Nanobody design against phenylalanine-4-hydroxylase

The starting design is a 115-residue nanobody that sits on phenylalanine-4-hydroxylase mainly through CDR1 and CDR2. All structures here are computed, and every statement about binding is a prediction from the modeled interface, not a measurement.

Target: MPKDTSYTSLHPDENGLFPYSADDDAVWGELFNRQMAFLPGKVAPEYLDGVGKLGLTADKTPQVKDIDARLGALTGAGAHGVPAIIPPSQFYDLLSQRKFPVATFLRRREHMDYIEEPDLFHEVFGHCPMLAHPDYADFIEGFGKRAIALGKGYSWHMFRLFWFTVEFGMIRTKDGLRAYGAGIVSSPSEAAHAMSDAPLMQEFDLLTVFRTPYRIDIVQPTYFVIDSFEQLARVLDADFAALIDKAKEMGDLPALFAAAKAV

Starting design: QVQLQESGGGLVQPGGSLRLSCAASGSIASMEALGWYRQPPGKQREWVATIMYRNLADYADSVKGRFAISRDNAKNTVYLQMNDLKPEDTAVYYCNARGGGVDSWGQGTQVTVSS

Modelled complex:
Amino acid sequence: MPKDTSYTSLHPDENGLFPYSADDDAVWGELFNRQMAFLPGKVAPEYLDGVGKLGLTADKTPQVKDIDARLGALTGAGAHGVPAIIPPSQFYDLLSQRKFPVATFLRRREHMDYIEEPDLFHEVFGHCPMLAHPDYADFIEGFGKRAIALGKGYSWHMFRLFWFTVEFGMIRTKDGLRAYGAGIVSSPSEAAHAMSDAPLMQEFDLLTVFRTPYRIDIVQPTYFVIDSFEQLARVLDADFAALIDKAKEMGDLPALFAAAKAV
Amino acid sequence: QVQLQESGGGLVQPGGSLRLSCAASGSIASMEALGWYRQPPGKQREWVATIMYRNLADYADSVKGRFAISRDNAKNTVYLQMNDLKPEDTAVYYCNARGGGVDSWGQGTQVTVSS
Repeated sequence: MPKDTSYTSLHPDENGLFPYSADDDAVWGELFNRQMAFLPGKVAPEYLDGVGKLGLTADKTPQVKDIDARLGALTGAGAHGVPAIIPPSQFYDLLSQRKFPVATFLRRREHMDYIEEPDLFHEVFGHCPMLAHPDYADFIEGFGKRAIALGKGYSWHMFRLFWFTVEFGMIRTKDGLRAYGAGIVSSPSEAAHAMSDAPLMQEFDLLTVFRTPYRIDIVQPTYFVIDSFEQLARVLDADFAALIDKAKEMGDLPALFAAAKAV
Repeated sequence: QVQLQESGGGLVQPGGSLRLSCAASGSIASMEALGWYRQPPGKQREWVATIMYRNLADYADSVKGRFAISRDNAKNTVYLQMNDLKPEDTAVYYCNARGGGVDSWGQGTQVTVSS
């Protein structure tokens, strides 16, 4: 089924405010209410705490300026609106400053169940609440700094680390496994899948992460589980260059999914 | 696996433009990275441009500002817009798709920049 993937970045006015319409507010509210009805018992309590601390509600589409200010007060983190295409250097540079790059468009109604590109809902609802947690914010900053220091030759494998933590991470809690990855918390189908018996739950191991191929357009067949956000921050102590060089020498682990369909 | 077919190459004068296309037999939205490489006459294949998830796009210094990579997921096609072409851009250009357990290459399309 063909999808309309054509979205354009919004531009803020002179006061830093994006021109979200009444229809955008309605879409935001529907997305917010659907996920908040579904997520309790499936996501990390730190994520839900962050939703509250950022003042996210169903009533209006959040402004990046306000999210940035609240994150600044909470952990020194922030959010920064970006255009649709940016270089990896800009992406990692923002993260190195504790700032999350935020797509400024909100999905249209035809994409309520799935959107290929990160939109405002994915960025703000999915990514920003965890930045209210200081150890998580430390990880984001350090990840950005390490990616810059390593350079282009390591960017592919550094992005796998981003994928299996920031986008699709799971955490062990006293009440069981819970999601903290933005791709899980912002998606009803992914959240339901992550809490089922279908995916392989792997203990977090950095070399294994670097060797694990992934696919963007499916629910994930595997997730990596951390024991705490302090552990996540301490991943930065590893010798990434050495581990990535080793991962390249050993090659990828077998994919847990079928290859993309032939036409 | 995913099959890739480049098109849009040809002969062009210095300063001219070409747009290369790379049609994929499967979903390009599933890939970790999509890229363009080139092999100049008598030289090794060299990286030109890459586009990743979140539309993170990067370029070799020699083409930065003149070339633009893009993709149309609905058409399963990757593009390379080449502007202000120079004789040193003469090469066979290859499309590459990586990720999802795949590392696929097209057969290449010739670009010749000559007066």

Numbering runs sequentially along each chain, without an antibody numbering scheme. In CDR2, the binder's Y53, R54 and L56 lie against a largely hydrophobic target surface that includes I86, F91, P118, F159 and W163. In CDR1, E32 forms a salt bridge with target R160, and S27 hydrogen-bonds to target D217. CDR3 rests on target W156 through R98. Each round modifies the template, meaning the best design so far.

The first round introduces Y53L in CDR2, and the binder is predicted to bind the target less readily. The tyrosine packs against target P118, F159, W163, E167 and I216. Leucine picks up Y214 but loses P118 and E167, which suggests it is too short to span the site. The starting design remains the template.

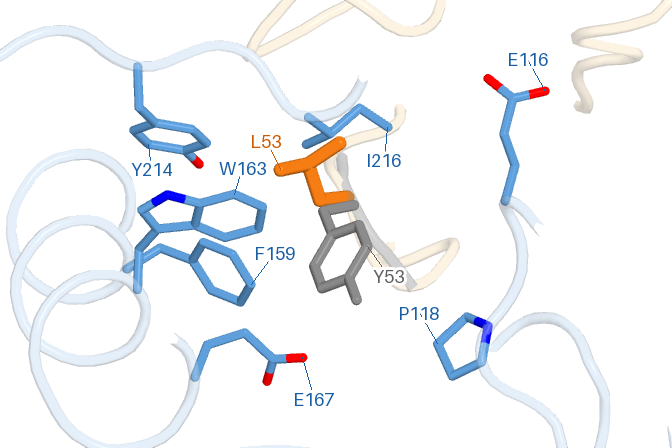
Y53L near target P118, F159, W163 and E167, with the old side chain gray, the new one orange and target residues blue. These views use one predicted model apiece and draw its polar contacts as dashes; the discussion ignores those that don't recur across predictions.

Swap in A29L in CDR1 and the result is a stronger predicted binder. Alanine only grazes target E116, I216 and D217. Leucine packs against them and gains a backbone-to-backbone hydrogen bond with I216, probably because filling the gap settles the loop onto the target. A29L enters the template.

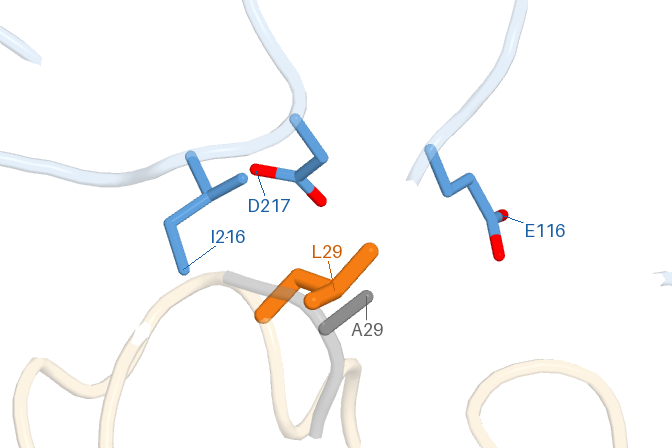
A29L with target E116, I216 and D217.

Should the binder also carry A33L in CDR1, its affinity is expected to rise. Both side chains pack on target W156, but leucine offers the indole ring more nonpolar surface, a plausible source of the gain. The neighboring binder residue E32 also regains the hydrogen bond to W156 seen in the starting design. A33L is carried forward.

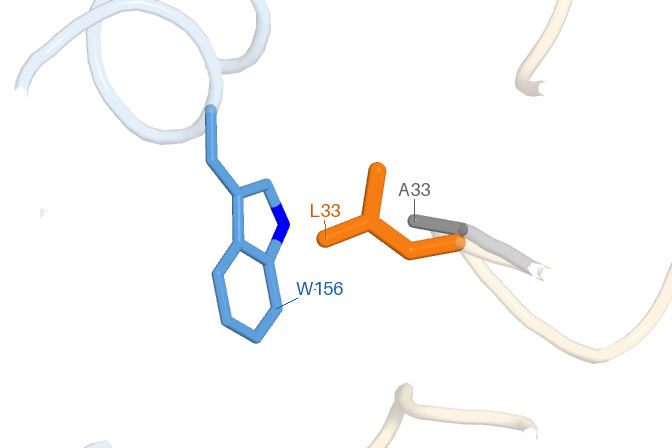
A33L beside target W156.

With S27E in CDR1, the modeled binder engages the target less readily. The serine's hydrogen bond to target D217 disappears, and a carboxylate now sits close to that aspartate. Repulsion in place of a hydrogen bond likely explains the drop, and S27 stays.

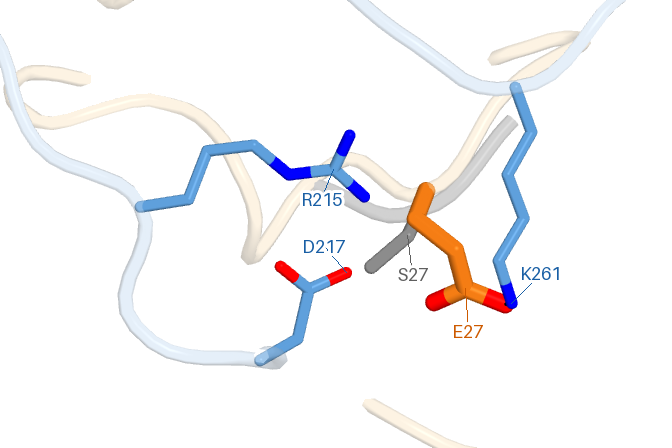
S27E with target R215, D217 and K261.

The next round combines S30G and L33E in CDR1 with G100S and G101D in CDR3, giving a weaker predicted binder. Position 30 stops packing on target R215, and E33 makes no lasting contact where leucine covered W156. In CDR3, S100 packs on target P213, while D101 hydrogen-bonds to target D252 but brings like charges together. The lost packing and the repulsion may both matter, though no substitution is tested alone. None is kept.

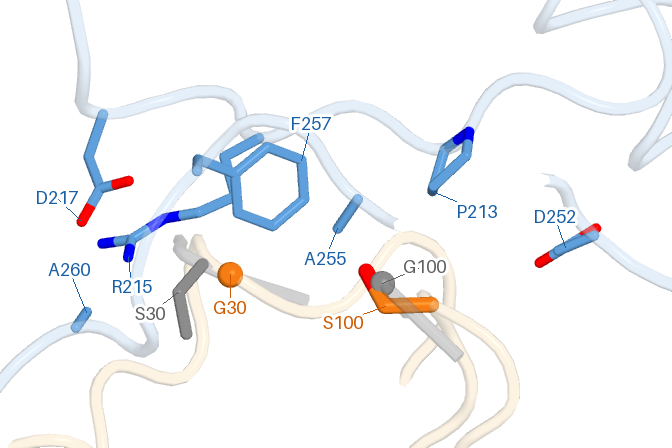
S30G and G100S near target P213, R215, D252 and F257.

If the binder takes R98K in CDR3, its computed affinity holds about steady. Lysine packs on target W156 as arginine does, so either long, positively charged side chain seems able to lie against the ring. The template keeps R98.

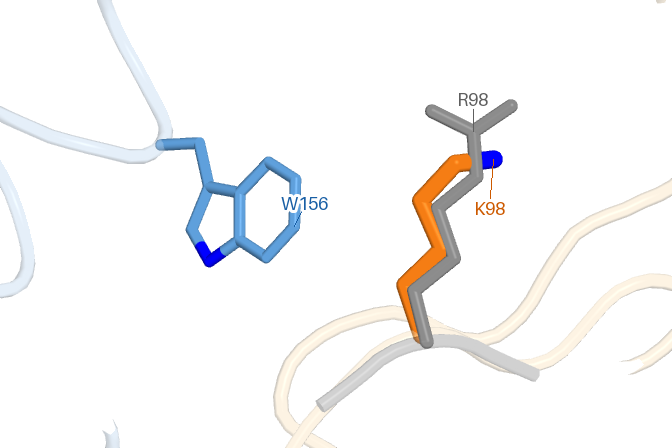
R98K beside target W156.

Given L56V in CDR2, the binder is expected to bind less well. Leucine packs among target I86, P88, F91 and F159, and the shorter valine no longer reaches I86. Nearby, the binder's R54 trades target P118 for F162. This hydrophobic patch appears to need leucine's length, so L56 remains.

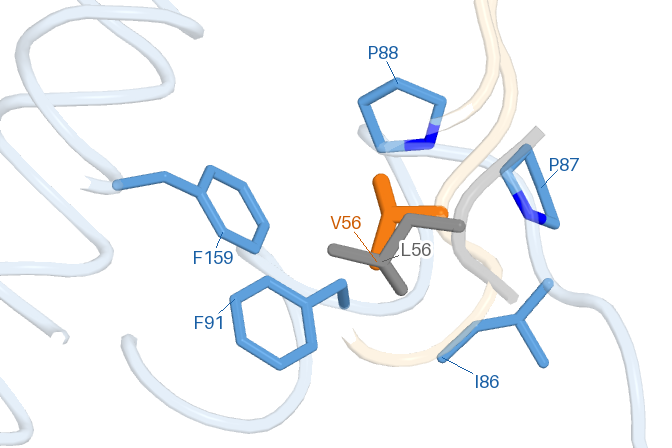
L56V among target I86, P88, F91 and F159.

Put A57I into CDR2 and the model yields a weaker binder. The alanine's backbone hydrogen-bonds to the backbone of target I86, whereas isoleucine loses that bond and only brushes P88. The binder's Y53 also loses contact with target E167. A bulky, branched side chain may keep the main chains from meeting, and the substitution is dropped.

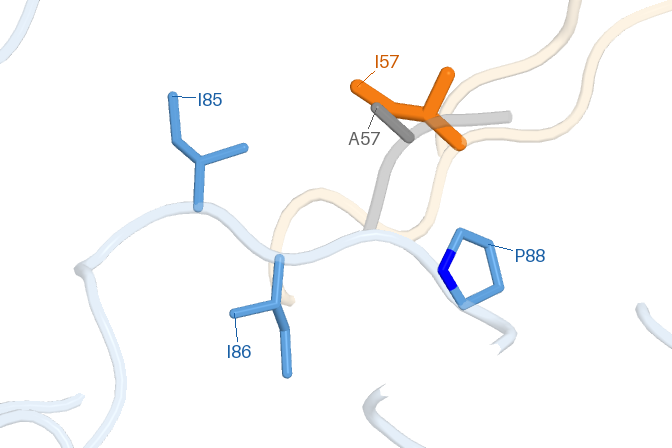
A57I with target I85, I86 and P88.

Should the binder carry S27D, R54T, A57V and G100F together, its predicted affinity falls sharply. The model finds no reliable placement on the target, so new contacts cannot be read. In the template, R54 packs on target F91, F100 and P118, hydrogen-bonds to the P101 backbone and forms salt bridges with E123 and E167. Threonine has neither that reach nor that charge. S27D and A57V also resemble earlier unfavorable substitutions, so the cause cannot be assigned to one position. The template is unchanged.

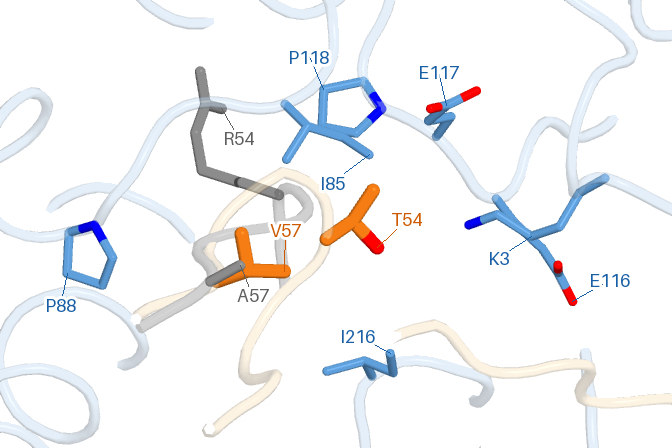
R54T and A57V with target I85, P88, E117 and P118.

With D58Y in CDR2, the binder is predicted to bind less readily. Tyrosine keeps the packing on target P88 and K152 and adds S155, but gives up the salt bridge to K152. The binder's L56 and A57 also lose their hold on target I86. The extra bulk apparently does not repay the lost charge pair and the disturbed neighbors, so D58 stays.

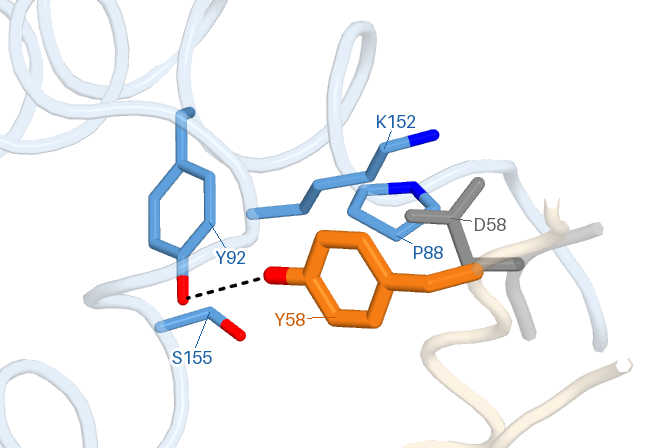
D58Y with target P88, Y92, K152 and S155.

Swap in S30A and M31F in CDR1 along with G100A and V102T in CDR3, and the binder ends up stronger in the prediction. A30 packs on target R215 as serine did. F31 reaches target A260, where methionine had no stable partner, and A100 packs on target F257, which glycine only skimmed. Position 102 has no persistent contact either way. The added nonpolar packing is a reasonable explanation, but the gain belongs to the set as a whole. All four join the template.

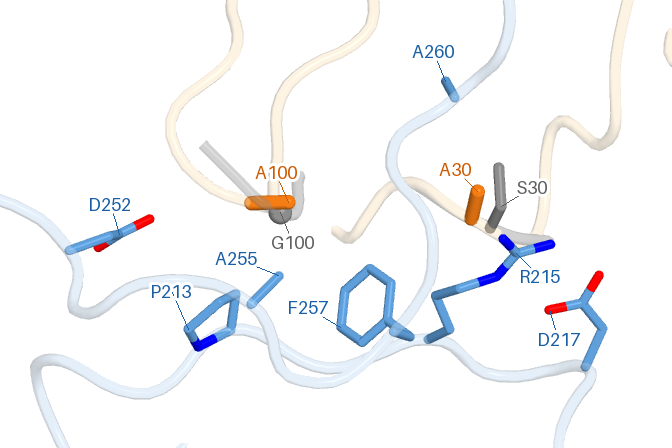
S30A and G100A near target R215, F257 and A260.

If S27T, E32K, L33P and Y53F go in together, affinity is expected to fall steeply, and the model gives no dependable bound arrangement. E32K puts a positive charge where glutamate paired with target R160. Proline may distort CDR1 beside target W156, threonine adds a branch next to target D217, and phenylalanine removes the hydroxyl at 53. These possible causes cannot be separated, and the set is discarded.

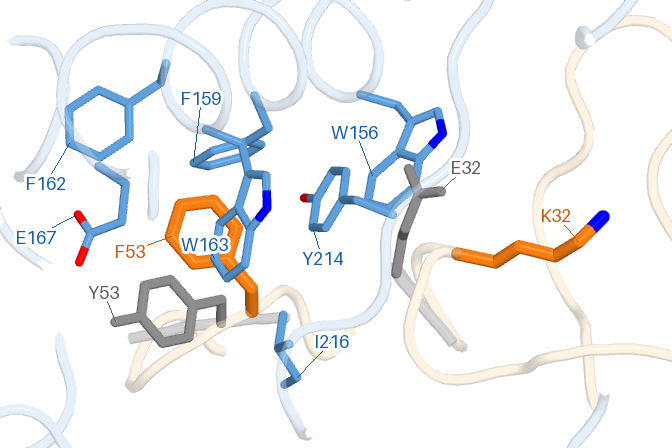
Y53F and E32K with target W156, F159, W163 and Y214.

Carrying L29Y in CDR1, the modeled binder binds about as before. Tyrosine preserves leucine's packing and its backbone bond to target I216, and adds packing and a hydrogen bond with target E117. Elsewhere in the binder, Y53 gains a hydrogen bond to target E167 while R54 loses its salt bridge there. The gains and the loss may roughly cancel. The template keeps L29.

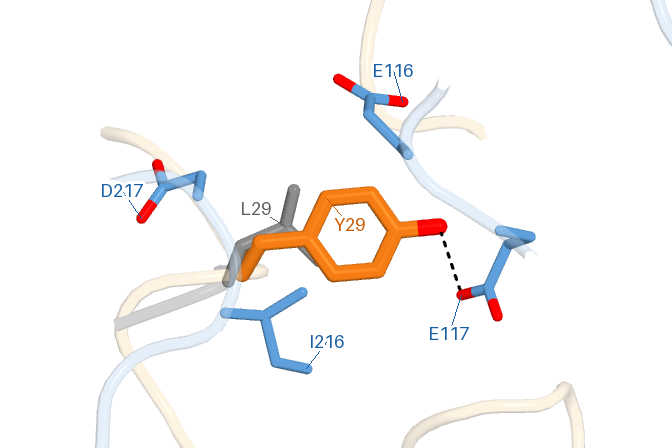
L29Y with target E116, E117, I216 and D217.

Substitute Y53N in CDR2 and the prediction is a weaker binder. Asparagine still meets target F159, W163 and I216 but, like leucine earlier, loses P118 and E167. A polar and a nonpolar replacement share this loss, which points to the size of the aromatic side chain as the important feature. Y53 stays.

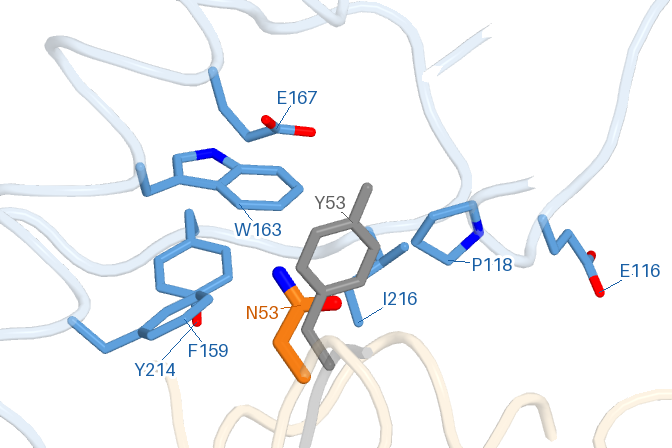
Y53N among target P118, F159, W163, E167 and I216.

Should the binder carry E32W in CDR1, its computed affinity drops by a large margin. Glutamate pairs with target R160, hydrogen-bonds to W156 and the Y214 backbone, and packs on both aromatic residues. Tryptophan retains only the packing on W156, and the binder's L29 loses its backbone bond to target I216. The acid seems to anchor the loop in a way that bulk cannot, so E32 is retained.

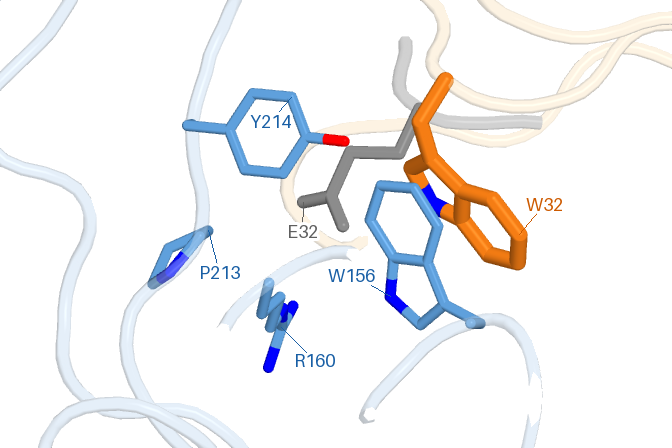
E32W with target W156, R160, P213 and Y214.

The best design overall carries A29L, S30A, M31F, A33L, G100A and V102T, and is predicted to bind far better than the starting design, with a confidently modeled interface.

Final design: QVQLQESGGGLVQPGGSLRLSCAASGSILAFELLGWYRQPPGKQREWVATIMYRNLADYADSVKGRFAISRDNAKNTVYLQMNDLKPEDTAVYYCNARGAGTDSWGQGTQVTVSS

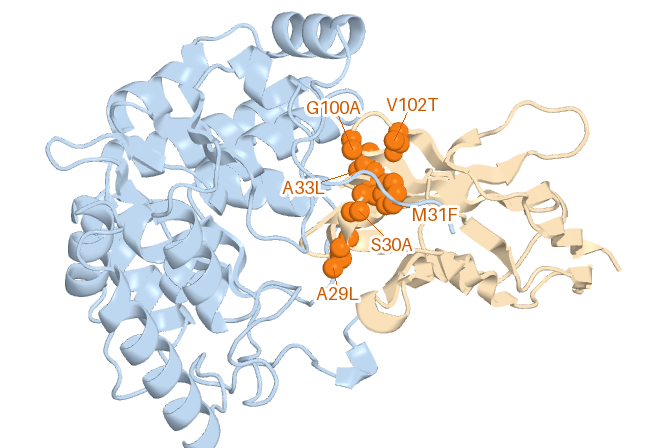
The final complex, with the target pale blue, the binder pale orange and side chains that differ from the start as orange spheres.

The predictions favor a binder that keeps its anchors and fills the gaps around them. In CDR1, that means an acid at 32 facing target R160, a small neutral hydrogen-bonding residue at 27 beside target D217, leucine or tyrosine at 29 against target I216, and leucine at 33 on target W156. In CDR2, they favor a large aromatic at 53, leucine's reach at 56, a small residue at 57 that allows backbone pairing with target I86, and an acid at 58 for target K152. The binder's R54 is well connected, though never tested alone, and position 98 accepts arginine or lysine. Nonpolar packing from 31 and 100 toward target A260 and F257 is favored as part of a set. The predictions argue against placing an acid next to target D217, shortening 53 or 56, adding bulk at 57, and trading the salt bridges at 32 or 58 for aromatic rings.